User: The target is Inhibitor I9 domain-containing protein, from Zygosaccharomyces.

Target sequence: MKLLAILRLIAAAYAATTSYIITVEQTDVPSSFIDSLKQRVNDVGGYITHEFSLIKGFTAELDDSEVSKLQGQVKQAELKSGYYVHIEKDSEVHTFARHEH

Starting minibinder sequence: DEELVEKIAKVANEIADKMEEFYYEHRDELERRGISASVGFSFYELLRNFAKELLEAKEEDYKSLFEEFLKEFDEILKFGGPFLLEFLKYLAQ

Structure prediction before any mutation:
């Protein structure tokens, strides 16, 4: 029972995660602001996958069900700071769905 | 070769300037067509920062900087392919 329930949770989470790119429009944004965005991603159960060095941003995987929560938190951070944050989903459904078959 | 690097940086900045112009002029139209434009600034900022770093770098660092640029371009491309395609169409007109 418990092992099967754990396996179902893992499978559901794995099937629901999607890659996102999170970037800040202003290049003068402090790294502490980027760190706070990464923390917000982690707080909703997301996982940072790549941190950019030539632009201000990172990529992450997170559960689609948590995206609107993250967007709301990011919107509040934008309003407080004046930095504009872009959150974009993977332009194509490509890696997990195709590789799982 | 420093001469080649300077030409590459100049071209990168020219492409970034055109891409920025395209982004600001067409982002509302693209969004209405269902093409996310917001990743576009990431493409032209990458190009500009690459050009800046390339011009400031020593020759021994060119290879690693170019490899970093290509890696980050590829990462952005996963999210912005449709935008890049529209930009290329714009340039071809």

All structures and binding outcomes here are computed predictions, not measurements. What does F41S, in the binder's second helix, do?

Advisor: This mutant is predicted to bind more weakly than the starting design. Neither can be placed reliably on the target, so there are no contacts to explain the cost of losing the aromatic ring. The starting design remains the current lead.

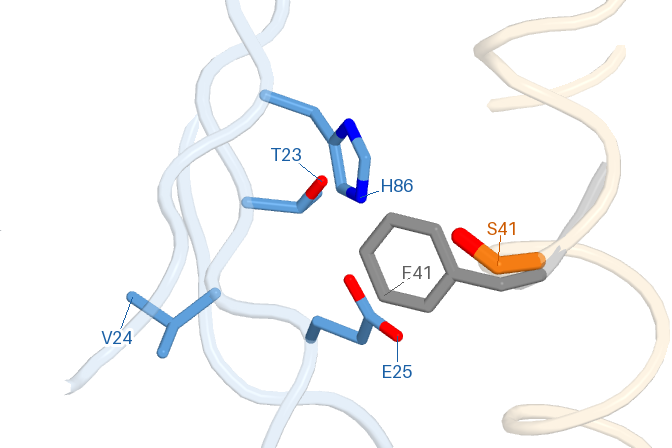
F41S with target Thr23, Val24, Glu25 and His86, showing the old side chain in gray, the new one in orange and target residues in blue. The close-ups each come from a single predicted structure, whose polar contacts are dashed; a bond that most other predictions lack is treated as absent in the text.

User: What about Y23P, in the first helix?

Advisor: It is expected to hurt and is not kept. The binding mode is uncertain both before and after. Proline lacks the backbone NH that a helix uses for hydrogen bonding, so it may disturb the binder's fold.

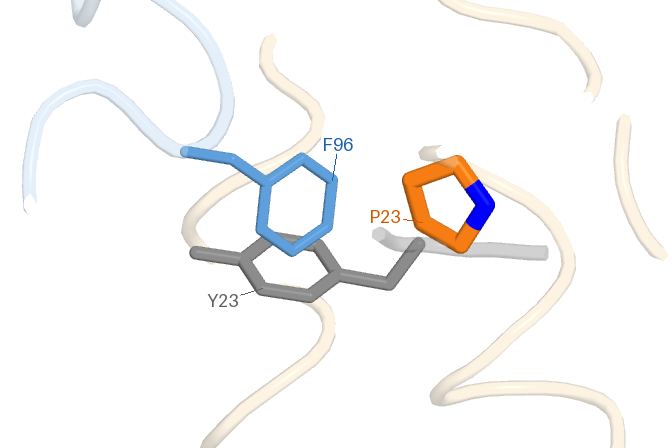
Y23P with target Phe96, the old binder superimposed on the new pose.

User: And E72I, in the third helix?

Advisor: The mutant underperforms in silico, so binder Glu72 stays. A branched hydrocarbon replaces an acidic side chain, but without a trustworthy complex for either design, the cause is unclear.

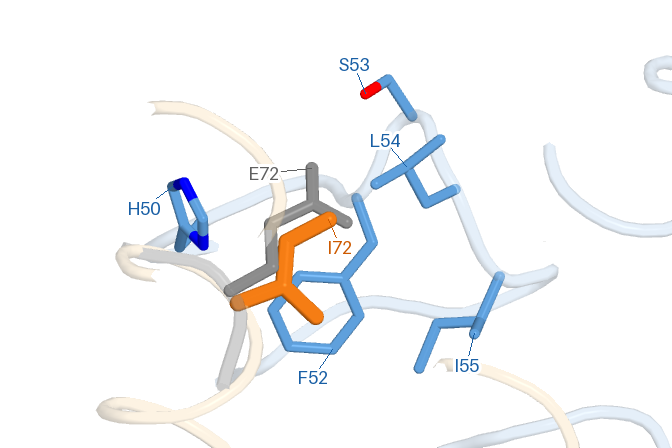
E72I with target His50, Phe52, Ser53, Leu54 and Ile55.

User: How does E45N fare in the second helix?

Advisor: It is predicted to strengthen binding, and this mutant becomes the current lead. Where the Glu45 design has no settled position, the binder now docks, with its Asn45 hydrogen bonding to the backbone of target Glu25 and resting against target Thr27. A short, neutral amide may suit this loop better than a negative charge beside the target's own glutamate.

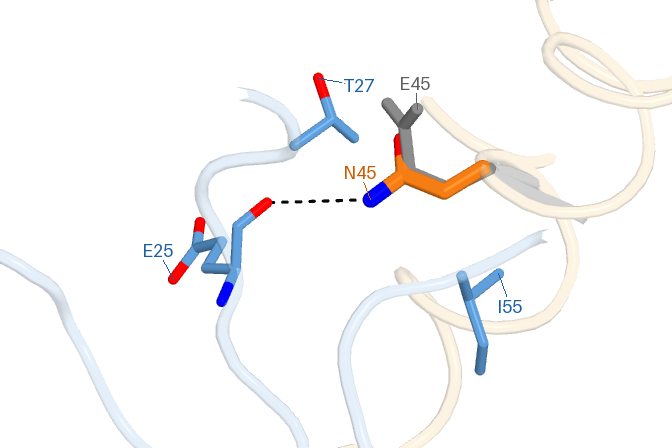
E45N with target Glu25, Thr27 and Ile55.

User: What happens with S42A, one turn earlier?

Advisor: The mutant is predicted to bind more tightly, so S42A is carried forward. Binder Ser42 only grazes target Thr23 and Ile55, and Ala42 just brushes Ile55. These contacts explain little, though alanine's stronger preference for helices could contribute.

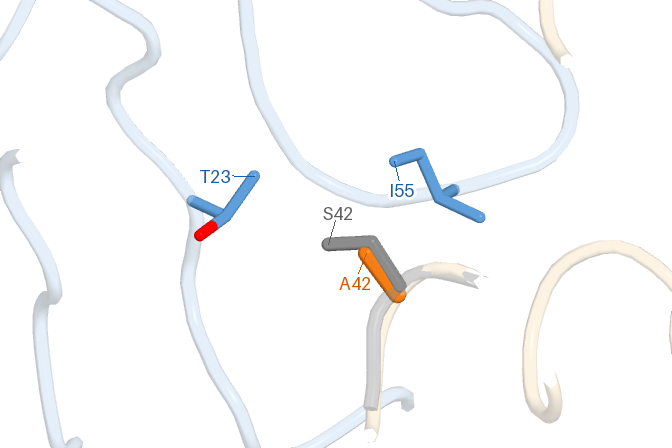
S42A with target Thr23 and Ile55.

User: What does N45W/L46Y do in that same helix?

Advisor: The pair is predicted to be severely damaging and is dropped. In the current lead, binder Asn45 bonds to the backbone of target Glu25, while binder Leu46 lies against target Leu54 and Ile55. The mutant has no dependable binding mode. The large rings may not fit, but the blame cannot be divided between them.

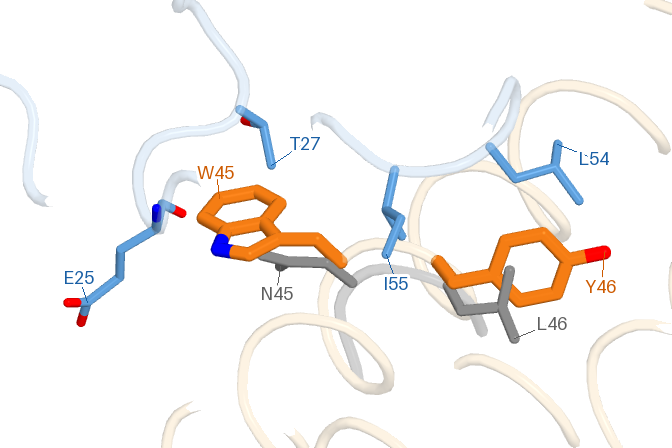
N45W/L46Y superimposed on the earlier design's pose, with target Glu25, Thr27, Leu54 and Ile55.

User: And S36N, in the loop before the second helix?

Advisor: It is predicted to weaken binding, leaving the current lead unchanged. Binder Ser36 hydrogen bonds to Glu88 on a target strand. Asn36 keeps that bond and also packs against the glutamate, so the contacts do not account for the decline.

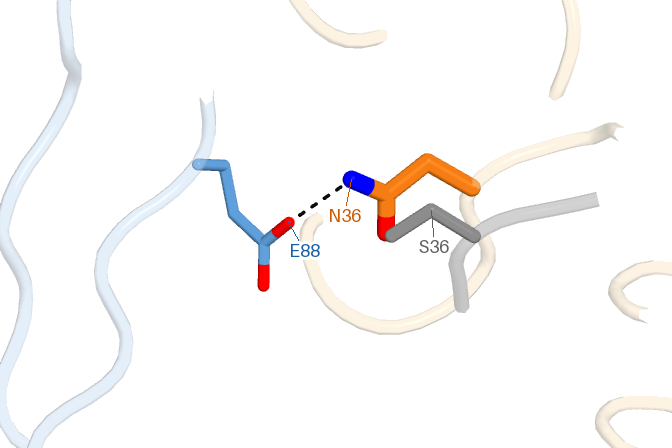
S36N with target Glu88.

User: How about V39S, near the start of the second helix?

Advisor: This mutation is expected to hurt and is left out. Binder Val39 sits against target Glu88, which the smaller serine hardly reaches. Elsewhere, binder Tyr24 and Asn45 lose their hydrogen bonds to target Glu25, and binder Phe41 leaves target Thr23. Binder Glu53 and Glu68 gain packing with target Leu54 and Ser53, respectively, which suggests the binder shifts without the valine's support.

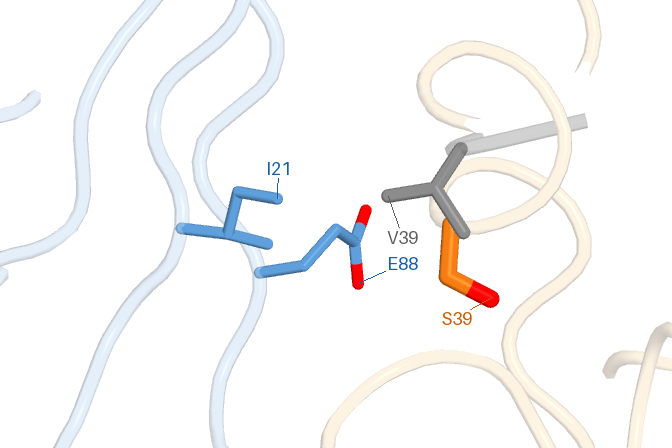
V39S with target Ile21 and Glu88.

User: What comes of S36N/E75I?

Advisor: It outperforms the current lead in silico, and both mutations are kept. Binder Asn36 bonds to target Glu88 as the serine does. In the third helix, binder Ile75 takes over the packing of Glu75 against target His50 and Phe52. Since S36N alone is unfavorable in the same background, the gain points to E75I, probably because a nonpolar side chain covers those rings without burying a charge.

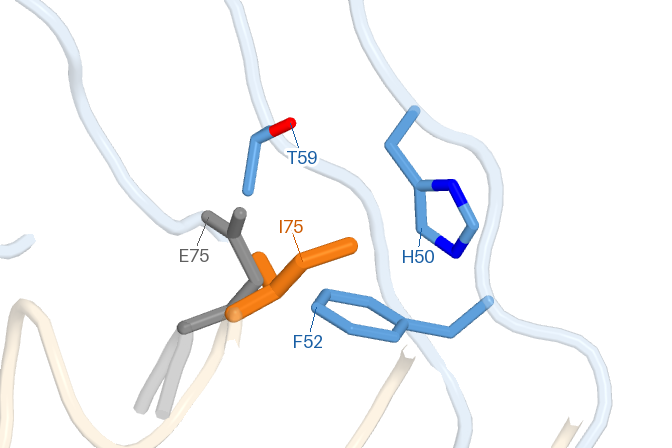
E75I with target His50, Phe52 and Thr59.

User: What does E72Y do?

Advisor: The mutant is predicted to bind far more weakly and is discarded. Binder Glu72 hydrogen bonds to target His50 and Ser53 and to the backbone of Ser53 and Leu54, while leaning on Phe52. With tyrosine, no reliable complex forms in the model. The carboxylate seems to anchor this target loop in a way that a bulky phenol cannot, which would also fit the E72I result.

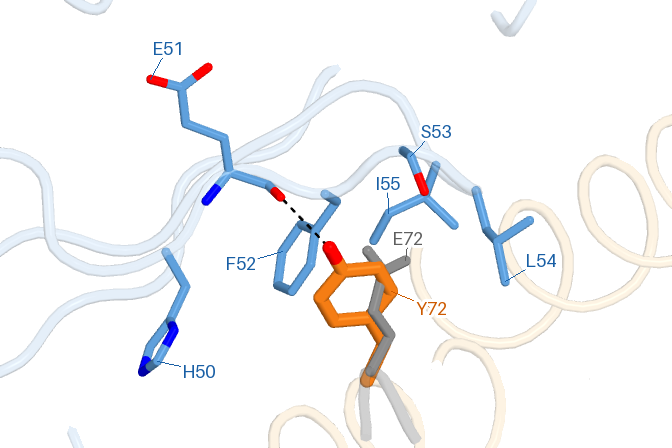
E72Y with target His50, Glu51, Phe52, Ser53, Leu54 and Ile55.

User: And N49V/I76S/F79M, across the second and third helices?

Advisor: Together they are expected to hurt greatly, and none is kept. In the current lead, binder Asn49 bonds to the backbone of target Leu54, and binder Ile76 nestles against target Phe52 and Ile55. Binder Phe79 lies across target Ser19, Tyr20, Ile21, Thr59, Lys89 and Asp90. The mutant cannot be positioned with confidence. Losing the amide, the hydrophobic bulk or the flat ring could each matter, and this mutant does not separate them.

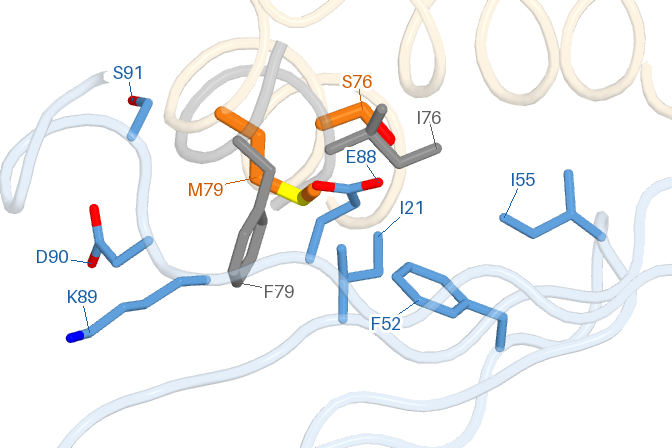
I76S/F79M superimposed on the earlier design's pose, with target Ile21, Phe52, Ile55 and Glu88 through Ser91.

User: What about E68T, in the third helix?

Advisor: It is predicted to be advantageous and joins the current lead. Binder Glu68 bonds to target Ser53 and touches Leu54, whereas Thr68 keeps only the Leu54 contact. Binder Glu72 also stops packing against that leucine. Lost contacts do not explain a gain, but a compact, uncharged residue may be a better neighbor for both the leucine and the acidic Glu72.

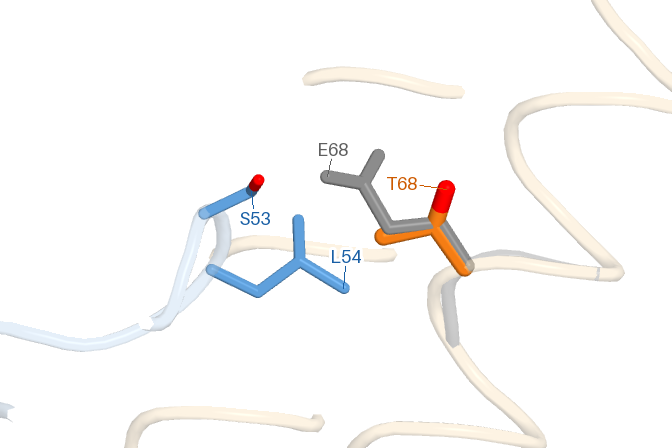
E68T with target Ser53 and Leu54.

User: How does Y24R/R27Y/V39S fare?

Advisor: It underperforms in silico and is set aside. In the binder's first helix, the hydrogen bond from Tyr24 to target Glu25 gives way to a faint contact from Arg24, despite the opposite charges. Binder Tyr27 loses the light touch of Arg27 on target His86. Binder Val39, now packed against target Ile21, becomes a serine with a backbone hydrogen bond to target Glu88. This mutant alone cannot show which change is responsible.

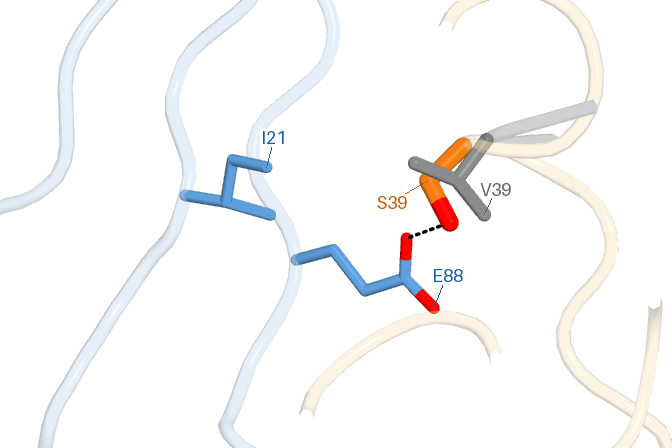
V39S with target Ile21 and Glu88.

User: And R27Y by itself?

Advisor: It is predicted to be tolerated, with binding about the same, so the current lead stands. Binder Arg27 only skims target His86, and Tyr27 has no lasting target contact, as befits a peripheral position. Binder Ser38 gains a hydrogen bond to that histidine without evident benefit.

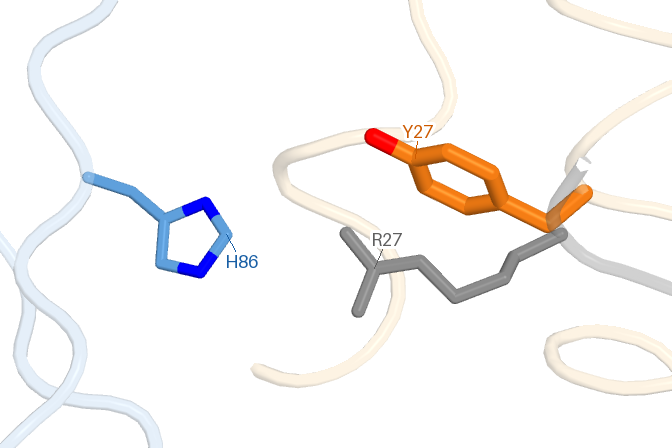
R27Y with target His86.

User: What does V39S/D61E/L70I do?

Advisor: The combination is predicted to weaken binding and is not adopted. Binder position 39 trades packing against target Ile21 for backbone and side-chain hydrogen bonds to target Glu88, and binder Asn36 gains packing with that glutamate. Binder positions 61 and 70, in the third helix, have no consistent target contact before or after, though indirect effects are possible.

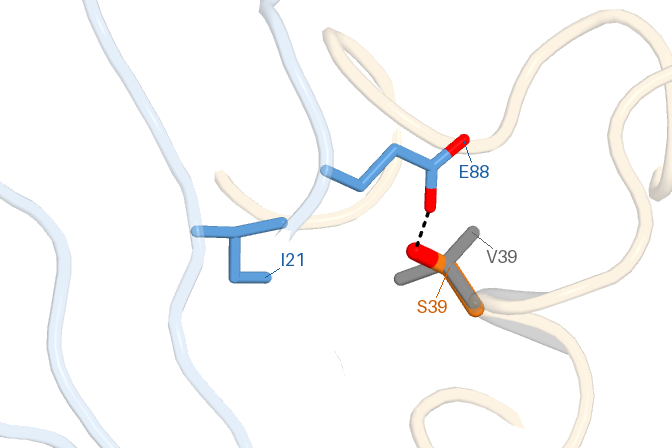
V39S with target Ile21 and Glu88.

User: What about V39S alone on this lead?

Advisor: The mutant is predicted to bind more weakly, so binder Val39 stays. Ser39 again bonds to target Glu88 and gives up target Ile21, and this mutation is enough to cause a decline. Every mutant carrying it falls behind, suggesting that valine's nonpolar packing is worth more here than added hydrogen bonds, which must compete with water.

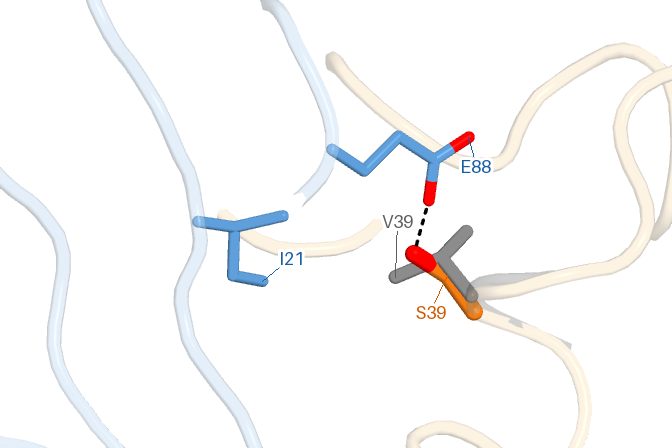
V39S with target Ile21 and Glu88.

User: What happens with R27Y/S38G/F41S?

Advisor: This set is expected to help, and the mutant becomes the current lead. Binder Tyr27, like the arginine, only brushes target His86. In the binder's loop, Ser38 bonds to and packs against target Glu88, while Gly38 merely grazes it and His86. Binder Phe41 covers target Thr23, Val24, Glu25 and His86, but Ser41 retains only Glu25. Meanwhile, binder Tyr23 gains hydrogen bonds to target Glu25 and His86 and settles against Glu25.

The smaller residues may make room for that tyrosine. No single mutation earns the credit, since R27Y alone is neutral, S38G never appears alone, and F41S is unfavorable in the starting design.

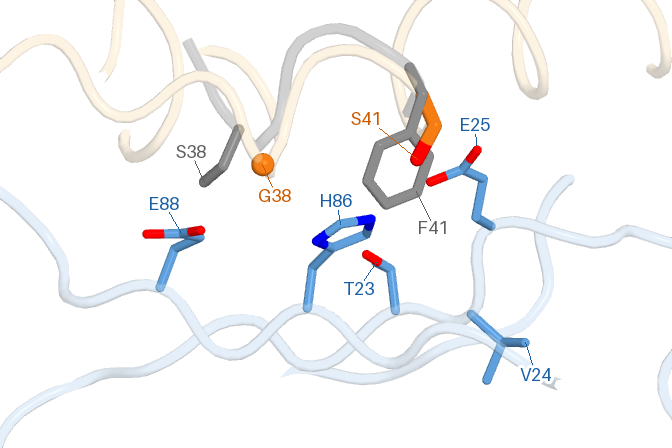
S38G/F41S with target Thr23, Val24, Glu25, His86 and Glu88.

User: And E72P?

Advisor: It is predicted to be highly damaging, and binder Glu72 is retained. The glutamate ties together target His50, Ser53 and the Leu54 backbone, whereas the proline mutant finds no convincing placement. Proline may bend the third helix, but isoleucine and tyrosine also do poorly here, so the missing carboxylate is the likely common cause.

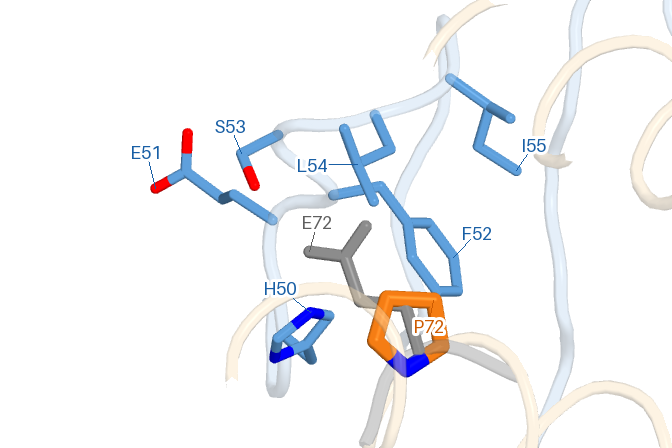
E72P superimposed on the earlier design's pose, with target His50 through Ile55.

User: What about K71E, next door?

Advisor: Predicted binding is essentially unchanged, and the current lead keeps Lys71. That lysine rests on target His50, which Glu71 scarcely reaches. Since both reversing the charge and loosening the contact are tolerated, this position probably contributes little.

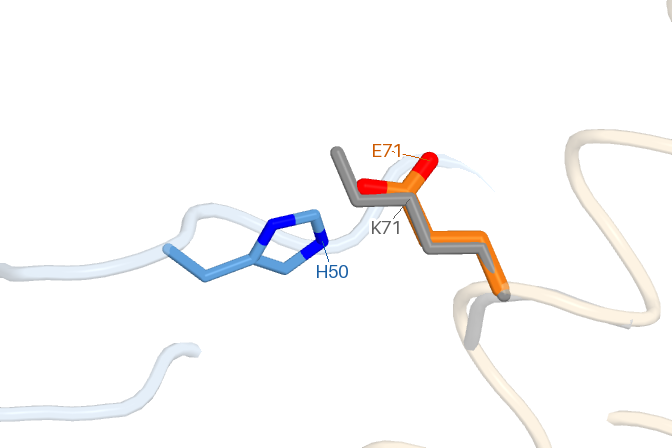
K71E with target His50.

User: Which design is best overall?

Advisor: The current lead, carrying R27Y/S36N/S38G/F41S/S42A/E45N/E68T/E75I. It is predicted to bind far more tightly than the starting design, with a confidently modelled interface.

Final sequence: DEELVEKIAKVANEIADKMEEFYYEHYDELERRGINAGVGSAFYNLLRNFAKELLEAKEEDYKSLFETFLKEFDIILKFGGPFLLEFLKYLAQ

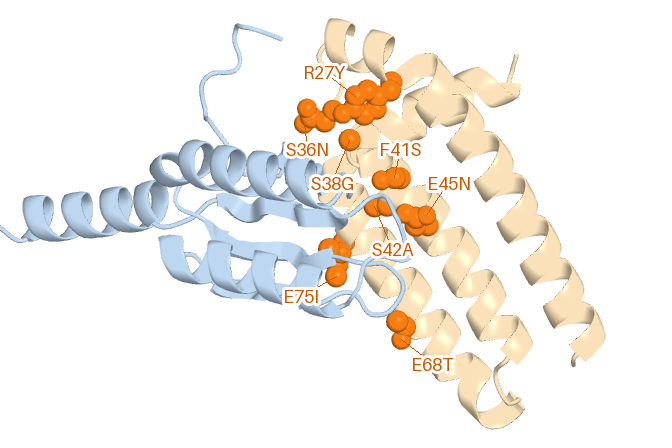
The whole final complex, with the target in pale blue, the binder in pale orange and side chains that differ from the start as orange spheres.

User: What does this target want from a binder?

Advisor: The predictions favor a polar anchor surrounded by nonpolar packing along target His50 to Ile55. Binder Glu72 supplies the anchoring carboxylate. Around it, binder Leu46, Phe69, Ile75 and Ile76, with the compact Thr68, cover target Phe52, Leu54 and Ile55. On the target's strands, the favored design has a small hydrophobic residue, Val39, against target Ile21, and an aromatic one, Phe79, across the surrounding patch.

Neutral polar side chains appear to suit the target's exposed backbone and the area around its Glu25. The amides of binder Asn45 and Asn49 bond to the backbone of target Glu25 and Leu54, respectively. Binder Tyr23 and Tyr24 bond to target Glu25, with Tyr23 also reaching target His86, alongside small residues at binder positions 38 and 41.

The predictions argue against replacing binder Glu72, and against glutamate at binder positions 45 and 75, serine at 39 or proline within the helices. They also disfavor large rings at 45 and 46 together, and giving up Asn49, Ile76 and Phe79 together.